# Exploring a minibinder interface with GfcR

The target is the archaeal transcriptional regulator GfcR.

Target sequence: MKSLEELYNRALELKNKGMSDKEISTELHLSVNTITWLLSKDLKGNSVSDTKIGWRSVGVYGNRIEKIAEVMADIVTEEISLDNVTSIIGITINGIPYATMLSDLLDRELIVYRPHPSGKEGMFSSNFAGVKGKKIVIIDDVISTGETMKRTIEDVHNQGGEVVLCVVLVSKLNSDEINNVPVRSLIRATMVG

Starting minibinder: MKLNQDEAQKLLEEVGREIMKQFVEQNPDEDIVLIIEIPNLDGGGYSSDYTTIIIDSKTFRAQ

The two are predicted to dock like this:
């Protein structure tokens, strides 16, 4: 098992033994640019391009969606006590399958949010739970700029709810939070060169 | 079906490779890294650690 901190410590150890970044690259099987980024410890990178991200290999099979949702559920329970979670928001469209599975797995209400295309106030679907008085985990597939997530958090707050955590499949963000709400991802994309 | 650590890792590595393929095809001159983080799904009640897997675009292109 290797955390990023363990990889950083390993790379630093090799550097302190006098190895060049190129030699460390070969030893750890990572590119020189990745070694340079890792040793910066700053973990700042430029946001990746506005690349279309697909997860079709998961999305075409319900059992694969469920397996991803099980990982998301483990993240939720690792990051926050379930006593502090009342409801799961799925962001339309791609967040809904994962949020639906999480609502079942965690035995919590399902809320469905539809963002406005222009970034204005979105809407919560009336066939699902409401947000007033709720402690909410937001689920989506991909965060790129974070603007949709930021708006969702604001809309929940404005209607008397509280967002306690966001969980996504893929994040392109350089930050682990939006509006002081923790954001967790299964996959994080960072430009290193 | 219960998801175990090996199944979760294999599925997320497959997704990560799919995403990396998309990135390198769309961005041939950029170097990117995908960082896959999985909570320890089989950690016997003592572990709160994450398993981290890195997919590096330059290494990916070489394969």

All structures here are computed, and every effect on binding is judged from those models rather than measured.

## Around the binder's first helix

Trial 1 makes Q22E, I38M and D49T in the starting design, and the combination is predicted to be neutral. The binder's Q22, in the first helix, donates a hydrogen bond to the backbone of target G54. Glutamate lacks the amide donor and only grazes target T51 and K52. The new M38 and T49 add faint contacts with target V71 and E78, respectively. The G54 bond appears dispensable in this setting, and the starting design remains the current lead.

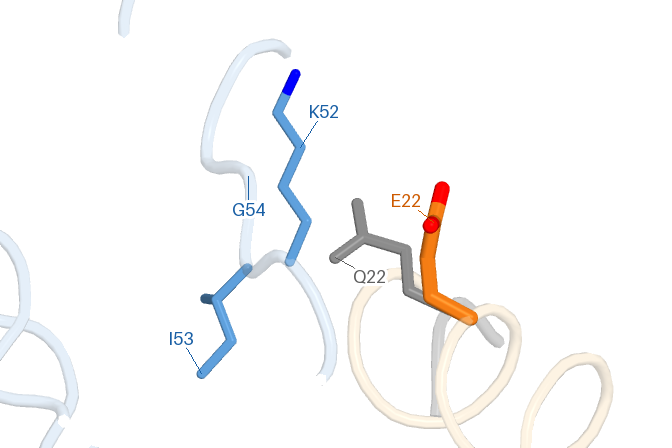
Q22E beside target K52, I53 and G54, with the old side chain in gray, the new one in orange and target residues in blue. Here and below, any dashes link polar atoms that lie close in one sampled model; the text goes by what most predictions agree on, which may be fewer bonds.

Trial 2 combines Q22A, E30D and T52S, and is predicted to bind far worse. Alanine gives up the bond to target G54, the shorter D30 loses a hydrogen bond to target S49, and S52, on the binder's second strand, no longer rests against target S3. Since the G54 bond was lost harmlessly before, the other changes or their sum are likelier causes. None is kept.

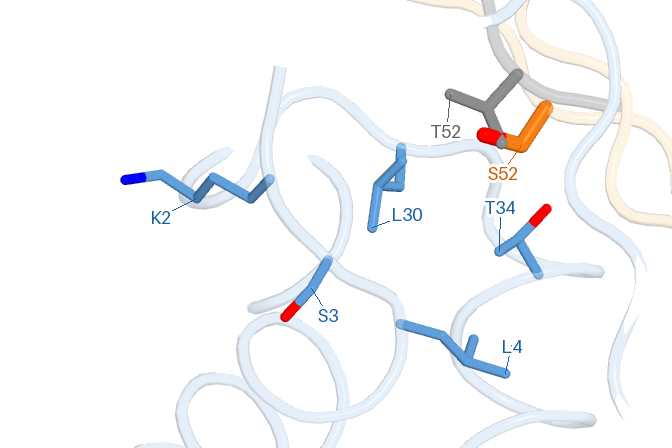
T52S with target K2, S3, L4, L30 and T34.

## The binder's strands

Trial 3 places I35T and E37T on the first strand, and the pair outperforms the current lead in silico. Both positions keep their backbone hydrogen bonds, to target R188 and L186 respectively, although T35 loses isoleucine's packing against target L4, W37 and R188. Elsewhere, binder T52 gains a backbone bond to target L4, V33 meets target T34, and E13 meets target M1. Threonine suits β-strands, and the smaller side chains may let the target's N-terminus settle against the binder. The two effects cannot be separated, and both substitutions are carried forward.

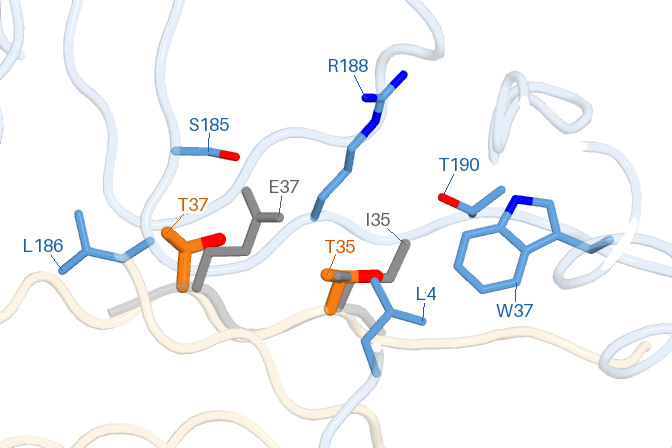
I35T and E37T with target L4, W37, S185, L186, R188 and T190.

In trial 4, I54D alone is predicted to impair binding. The binder's I54, on the second strand, nestles against target L4 and L7 while its backbone bonds to target K2. Aspartate holds none of these contacts, and binder D31 also loses its bonds to target N33 and G193. A carboxylate is costly to strip of water and offers little to leucines, which probably explains the result. Isoleucine stays.

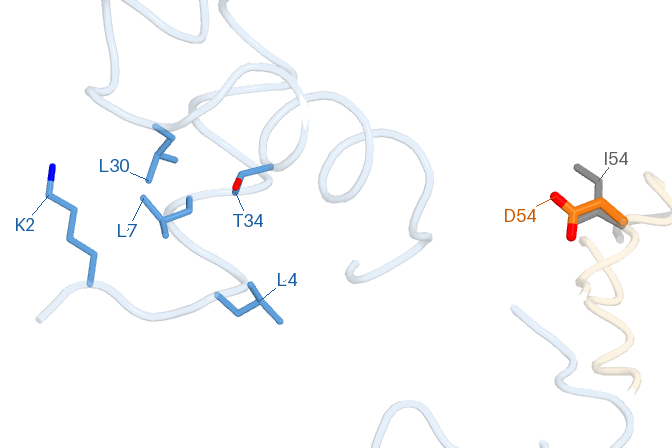
D replacing I at binder position 54, near target K2, L4, L7, L30 and T34.

## Helix, strand and loop contacts

Trial 5 tests E18D, which is predicted to be neutral. From the first helix, binder E18 lies against target G54 and W55 and forms hydrogen bonds with the backbone of R56 and S57 and with the S57 side chain. Aspartate, a methylene shorter, retains only the side-chain bond to S57. That polar anchor may be enough, but the current lead is unchanged.

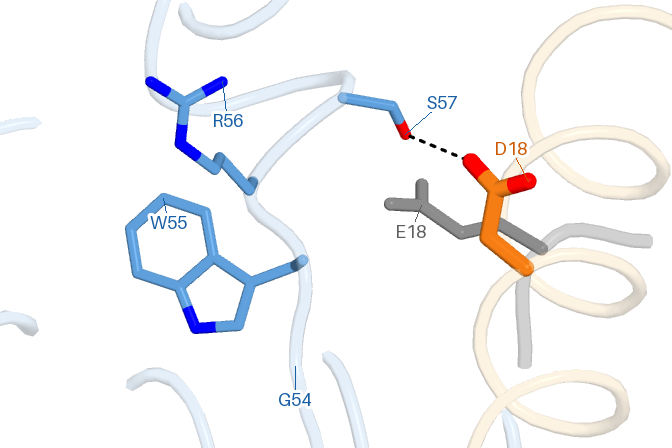
E18D beside target G54, W55, R56 and S57.

Trial 6 introduces L11P, Y50L and I54K, giving a design expected to be a much weaker binder. Binder L11 normally lies against target R64 and I68; proline makes only glancing contacts and tends to disrupt helices. L50 loses tyrosine's contact with target E78 and its hydrogen bond to E79. K54, like aspartate earlier, leaves target K2, L4 and L7. Either charge thus seems ill suited to this nonpolar patch, though any of the three could contribute. All are discarded.

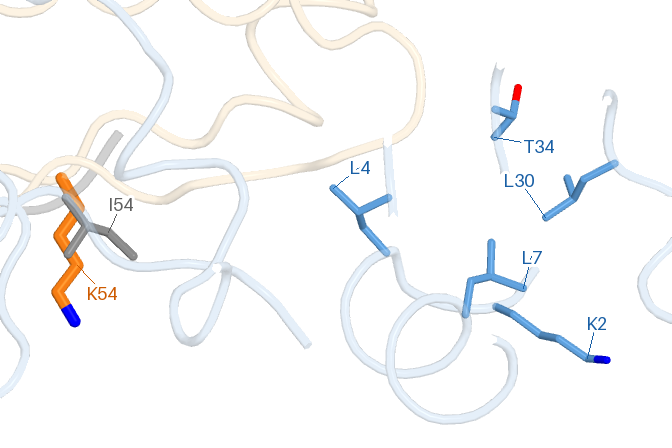
I54K with target K2, L4, L7, L30 and T34.

With Q22E and P39R, trial 7 underperforms in silico and is set aside. E22 again loses the bond to target G54. In the loop after the binder's first strand, P39 sits against target V71 and D74, whereas arginine forms salt bridges with target D74 and E78. Meanwhile, binder L41 and Y50 lose their packing against those same acids. Because Q22E was tolerated in another combination, P39R is the likelier cause: exposed salt bridges may not repay the loss of a rigid, snugly fitted loop.

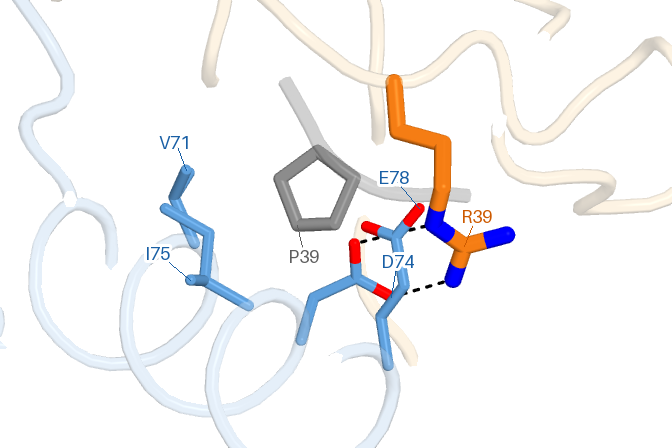
P39R facing target V71, D74, I75 and E78.

Trial 8 brings together I19T, F23I and T37H, with no clear change in predicted binding. In the binder's helix, T19 keeps contact with target V170 but loses I53 and I187, while I23 keeps target T51 and loses V48. On the strand, H37 preserves the backbone bond to target L186 and adds a hydrogen bond to the backbone of S185. That gain may offset the thinner packing. The current lead stands.

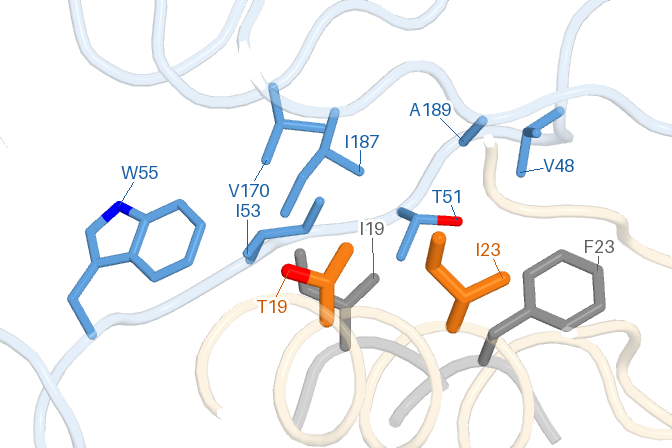
I19T and F23I among target V48, T51, I53, W55, V170, I187 and A189.

Trial 9 makes L3D, T35W and T52Y, and is also predicted to be neutral. Binder D3 loses leucine's contact with target E70, as might be expected between like charges. W35 reaches target L4, L7 and R188, while Y52 gives up both packing and backbone bonding with L4. There is evidently room for a large ring at position 35 in this model, perhaps compensating for the losses. Nothing is adopted.

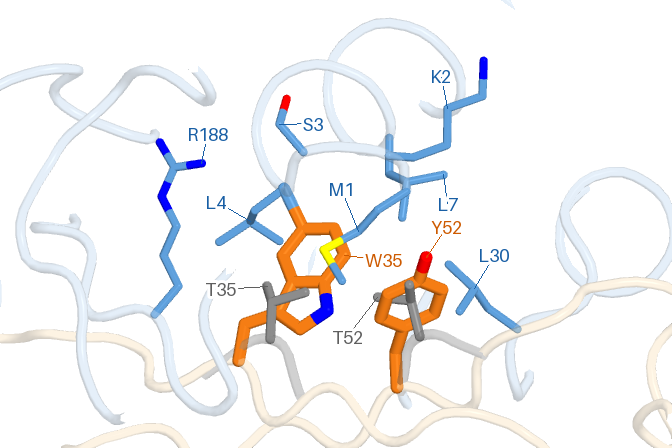
T35W and T52Y with target M1, K2, S3, L4, L7, L30 and R188.

The substitutions in trial 10, L3M, I19V and V33T, are predicted to be strongly deleterious, and the binder docks somewhat differently. M3 trades target E70 for K67, and V19 loses firm contact with target I53, V170 and I187. On the first strand, T33 keeps its backbone bond to target T190 but loses valine's packing against T34, W37 and V192. Threonine resembles valine in shape, so its hydroxyl may be unwelcome in this largely nonpolar site. With three changes and a displaced binder, that remains an inference, and the set is dropped.

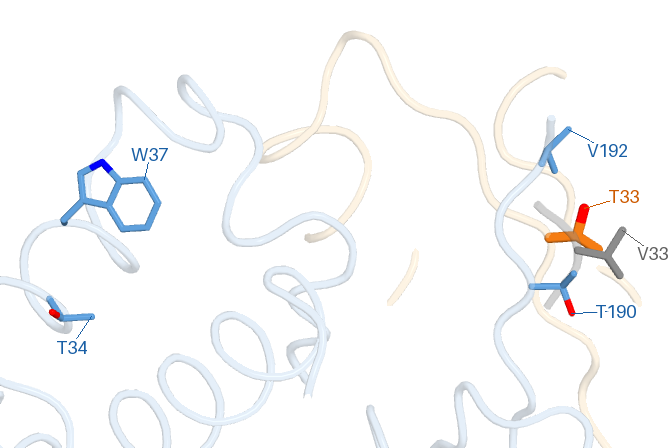
V33T with target T34, W37, T190 and V192.

## Beside the target's N-terminus

Trial 11 makes the single substitution T52I, which is predicted to improve binding. The binder's I52 makes the same kinds of contact as threonine, bonding to the backbone of target L4 and lying against its side chain. Isoleucine keeps the β-branching that suits a strand and offers a more hydrophobic surface, plausibly a better match for leucine. Binder R17 also gains contact with target M1, and E30 bonds to target S49. This design becomes the current lead.

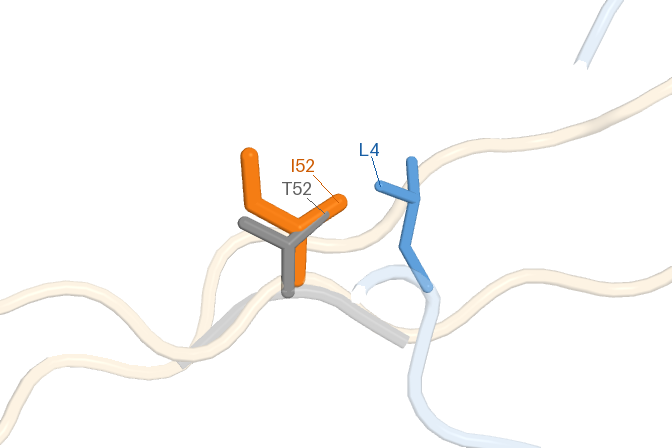
T52I next to target L4.

Trial 12 pairs Y46P with I54L and performs on a par with the current lead in silico, so neither is retained. Binder Y46, in a loop, only brushes target T77 and E78, leaving little for proline to lose. L54 keeps the backbone bond to target K2 and the contact with L7, exchanging L4 for W37. Together with the charged variants, this suggests that hydrophobicity matters more than exact shape at position 54.

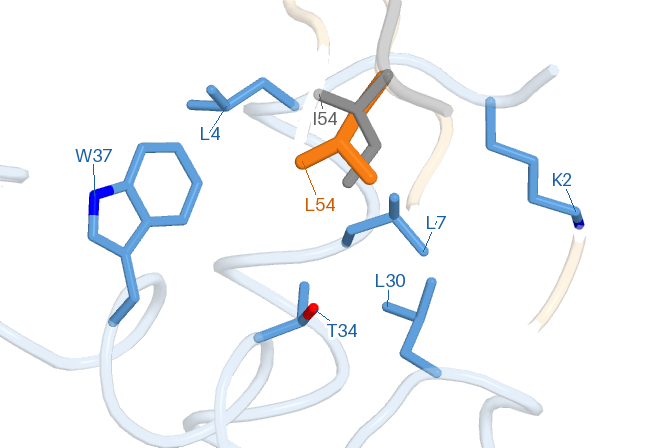
I54L with target K2, L4, L7, L30, T34 and W37.

## The binder's loops and the target's acidic helix

Trial 13 combines L3I, Y46S and S47P, and is expected to be a stronger binder. I3 reproduces leucine's contacts with target K67 and E70. The visible change is in the binder's long loop, where S46 gains a backbone hydrogen bond to target E78 and P47 settles against E78 and E79. Both positions previously just skimmed the surface. Proline may hold the loop in a shape that fits the target helix, although no substitution is tested alone. All three join the current lead.

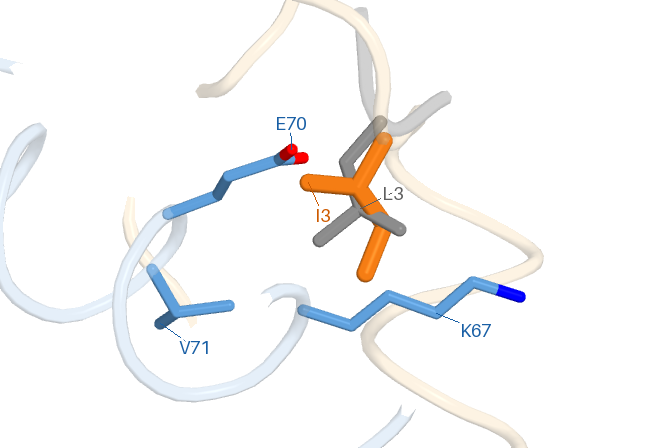
L3I beside target K67, E70 and V71.

## Where the first helix meets the strands

Trial 14 tries F23Y and L34W, which together are predicted to impair binding severely. Binder Y23 retains phenylalanine's contacts with target V48, T51 and I53 but loses A189. W34, on the first strand, still touches target I187 and A189, while binder V15 loses I187. Both replacements are larger, so crowding is plausible, but these modest contact changes do not account for the size of the drop. Neither is kept.

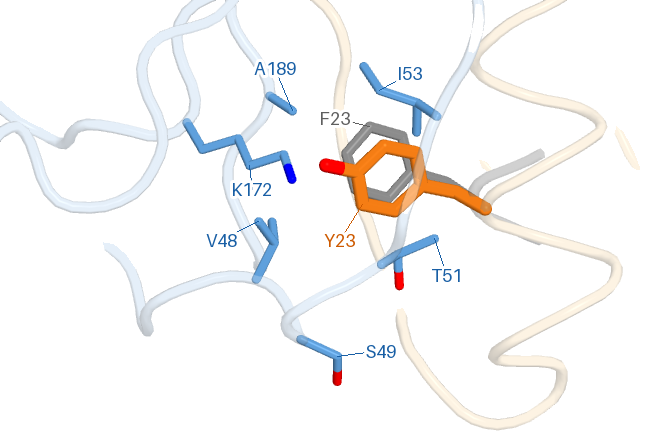
F23Y with target V48, S49, T51, I53, K172 and A189.

In trial 15, V33L, G45D and I55Y are predicted to bind worse as a set and are rejected. Binder L33 keeps target T34, V192 and the backbone bond to T190, but loses W37. D45 loses a faint contact with target E78, which it may repel, and Y55 loses isoleucine's contact with target M1. Both replacements of V33 have now lost W37, hinting that valine fits particularly well, though neither is isolated.

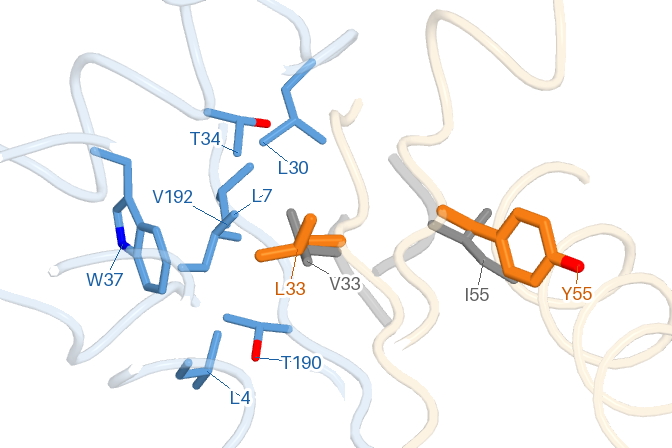
V33L and I55Y with target L4, L7, L30, T34, W37, T190 and V192.

Trial 16 makes E14D and F23L in the binder's helix, and the predicted effect is neutral. D14 loses the salt bridge to target R64, while L23 holds target T51 and I53 but releases V48 and A189. Neither the salt bridge nor the aromatic ring seems essential, consistent with the earlier tolerance of F23I. The current lead is retained.

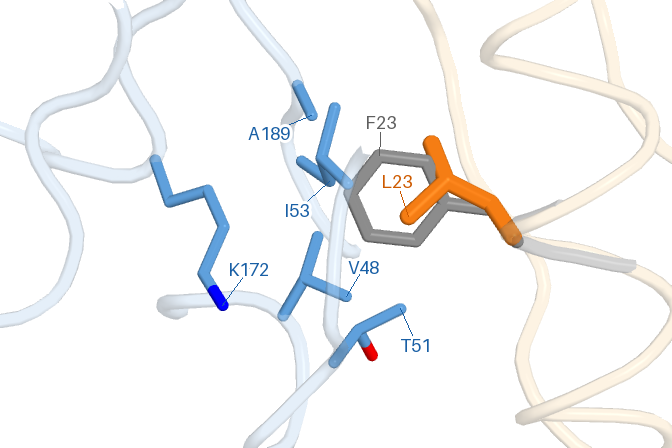
F23L among target V48, T51, I53, K172 and A189.

Trial 17 tests T35A, leaving predicted binding about the same. The binder's A35 loses threonine's contact with target W37 but preserves the backbone bond to R188. Every residue tried here keeps that bond, suggesting that strand pairing matters more than the side chain. Threonine stays.

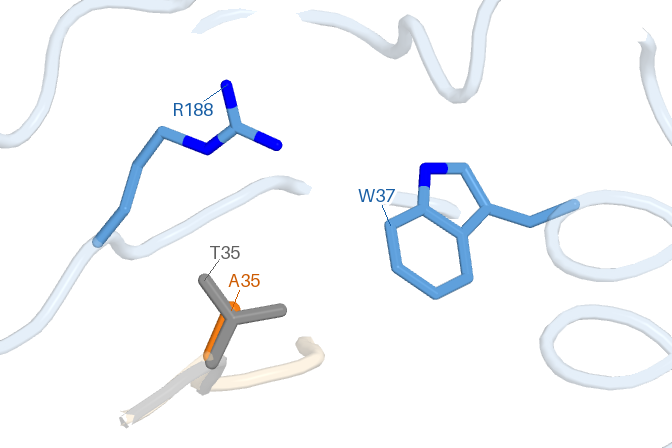
T35A with target W37 and R188.

Trial 18 applies I3L, E13A and E18I, and the design underperforms in silico. Binder L3 keeps its backbone bond to target E70 but no longer lies against it, and A13 scarcely reaches target M1. I18 loses contact with target W55 and all of glutamate's hydrogen bonds to R56 and S57. Since aspartate kept a bond to S57 and was tolerated, losing this polar anchor is a reasonable suspect, though binder P47 also leaves target E78 and E79. The substitutions are not adopted.

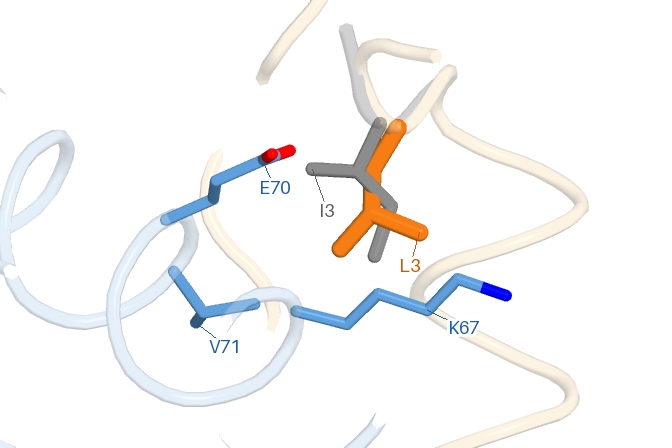
I3L beside target K67, E70 and V71.

## The resulting interface

The best design overall comes from trial 13 and carries L3I, I35T, E37T, Y46S, S47P and T52I. It is predicted to bind far better than the starting design, with a confidently modelled interface.

Final sequence: MKINQDEAQKLLEEVGREIMKQFVEQNPDEDIVLTITIPNLDGGGSPSDYTIIIIDSKTFRAQ

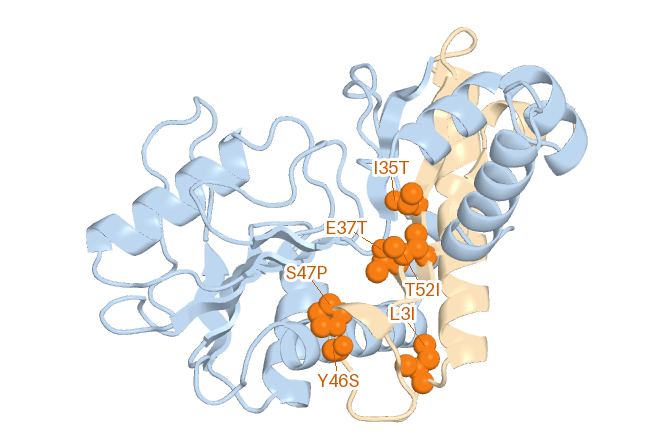
The final complex, with the target in pale blue, the binder in pale orange and side chains that differ from the start as orange spheres.

The predictions favor a binder that pairs backbones with both ends of GfcR: binder positions 31, 33, 35 and 37 with the stretch from target L186 to G193, and positions 52 and 54 with target L4 and K2. The clearest side-chain preferences are isoleucine at 52 and an aliphatic residue at 54, facing the target's leucines. Valine appears well suited to position 33, against target W37, whereas position 35 is permissive.

In the binder's helix, the models favor an acidic hydrogen-bond acceptor at 18 for target S57 and a nonpolar residue at 23 for target T51 and I53. In the loops, they favor P39 and the S46–P47 pair along the target's acidic helix, although that evidence comes from combined substitutions. They argue most clearly against charge at binder position 54 and, less directly, against proline at 11, arginine at 39, and enlarging 23 and 34 together.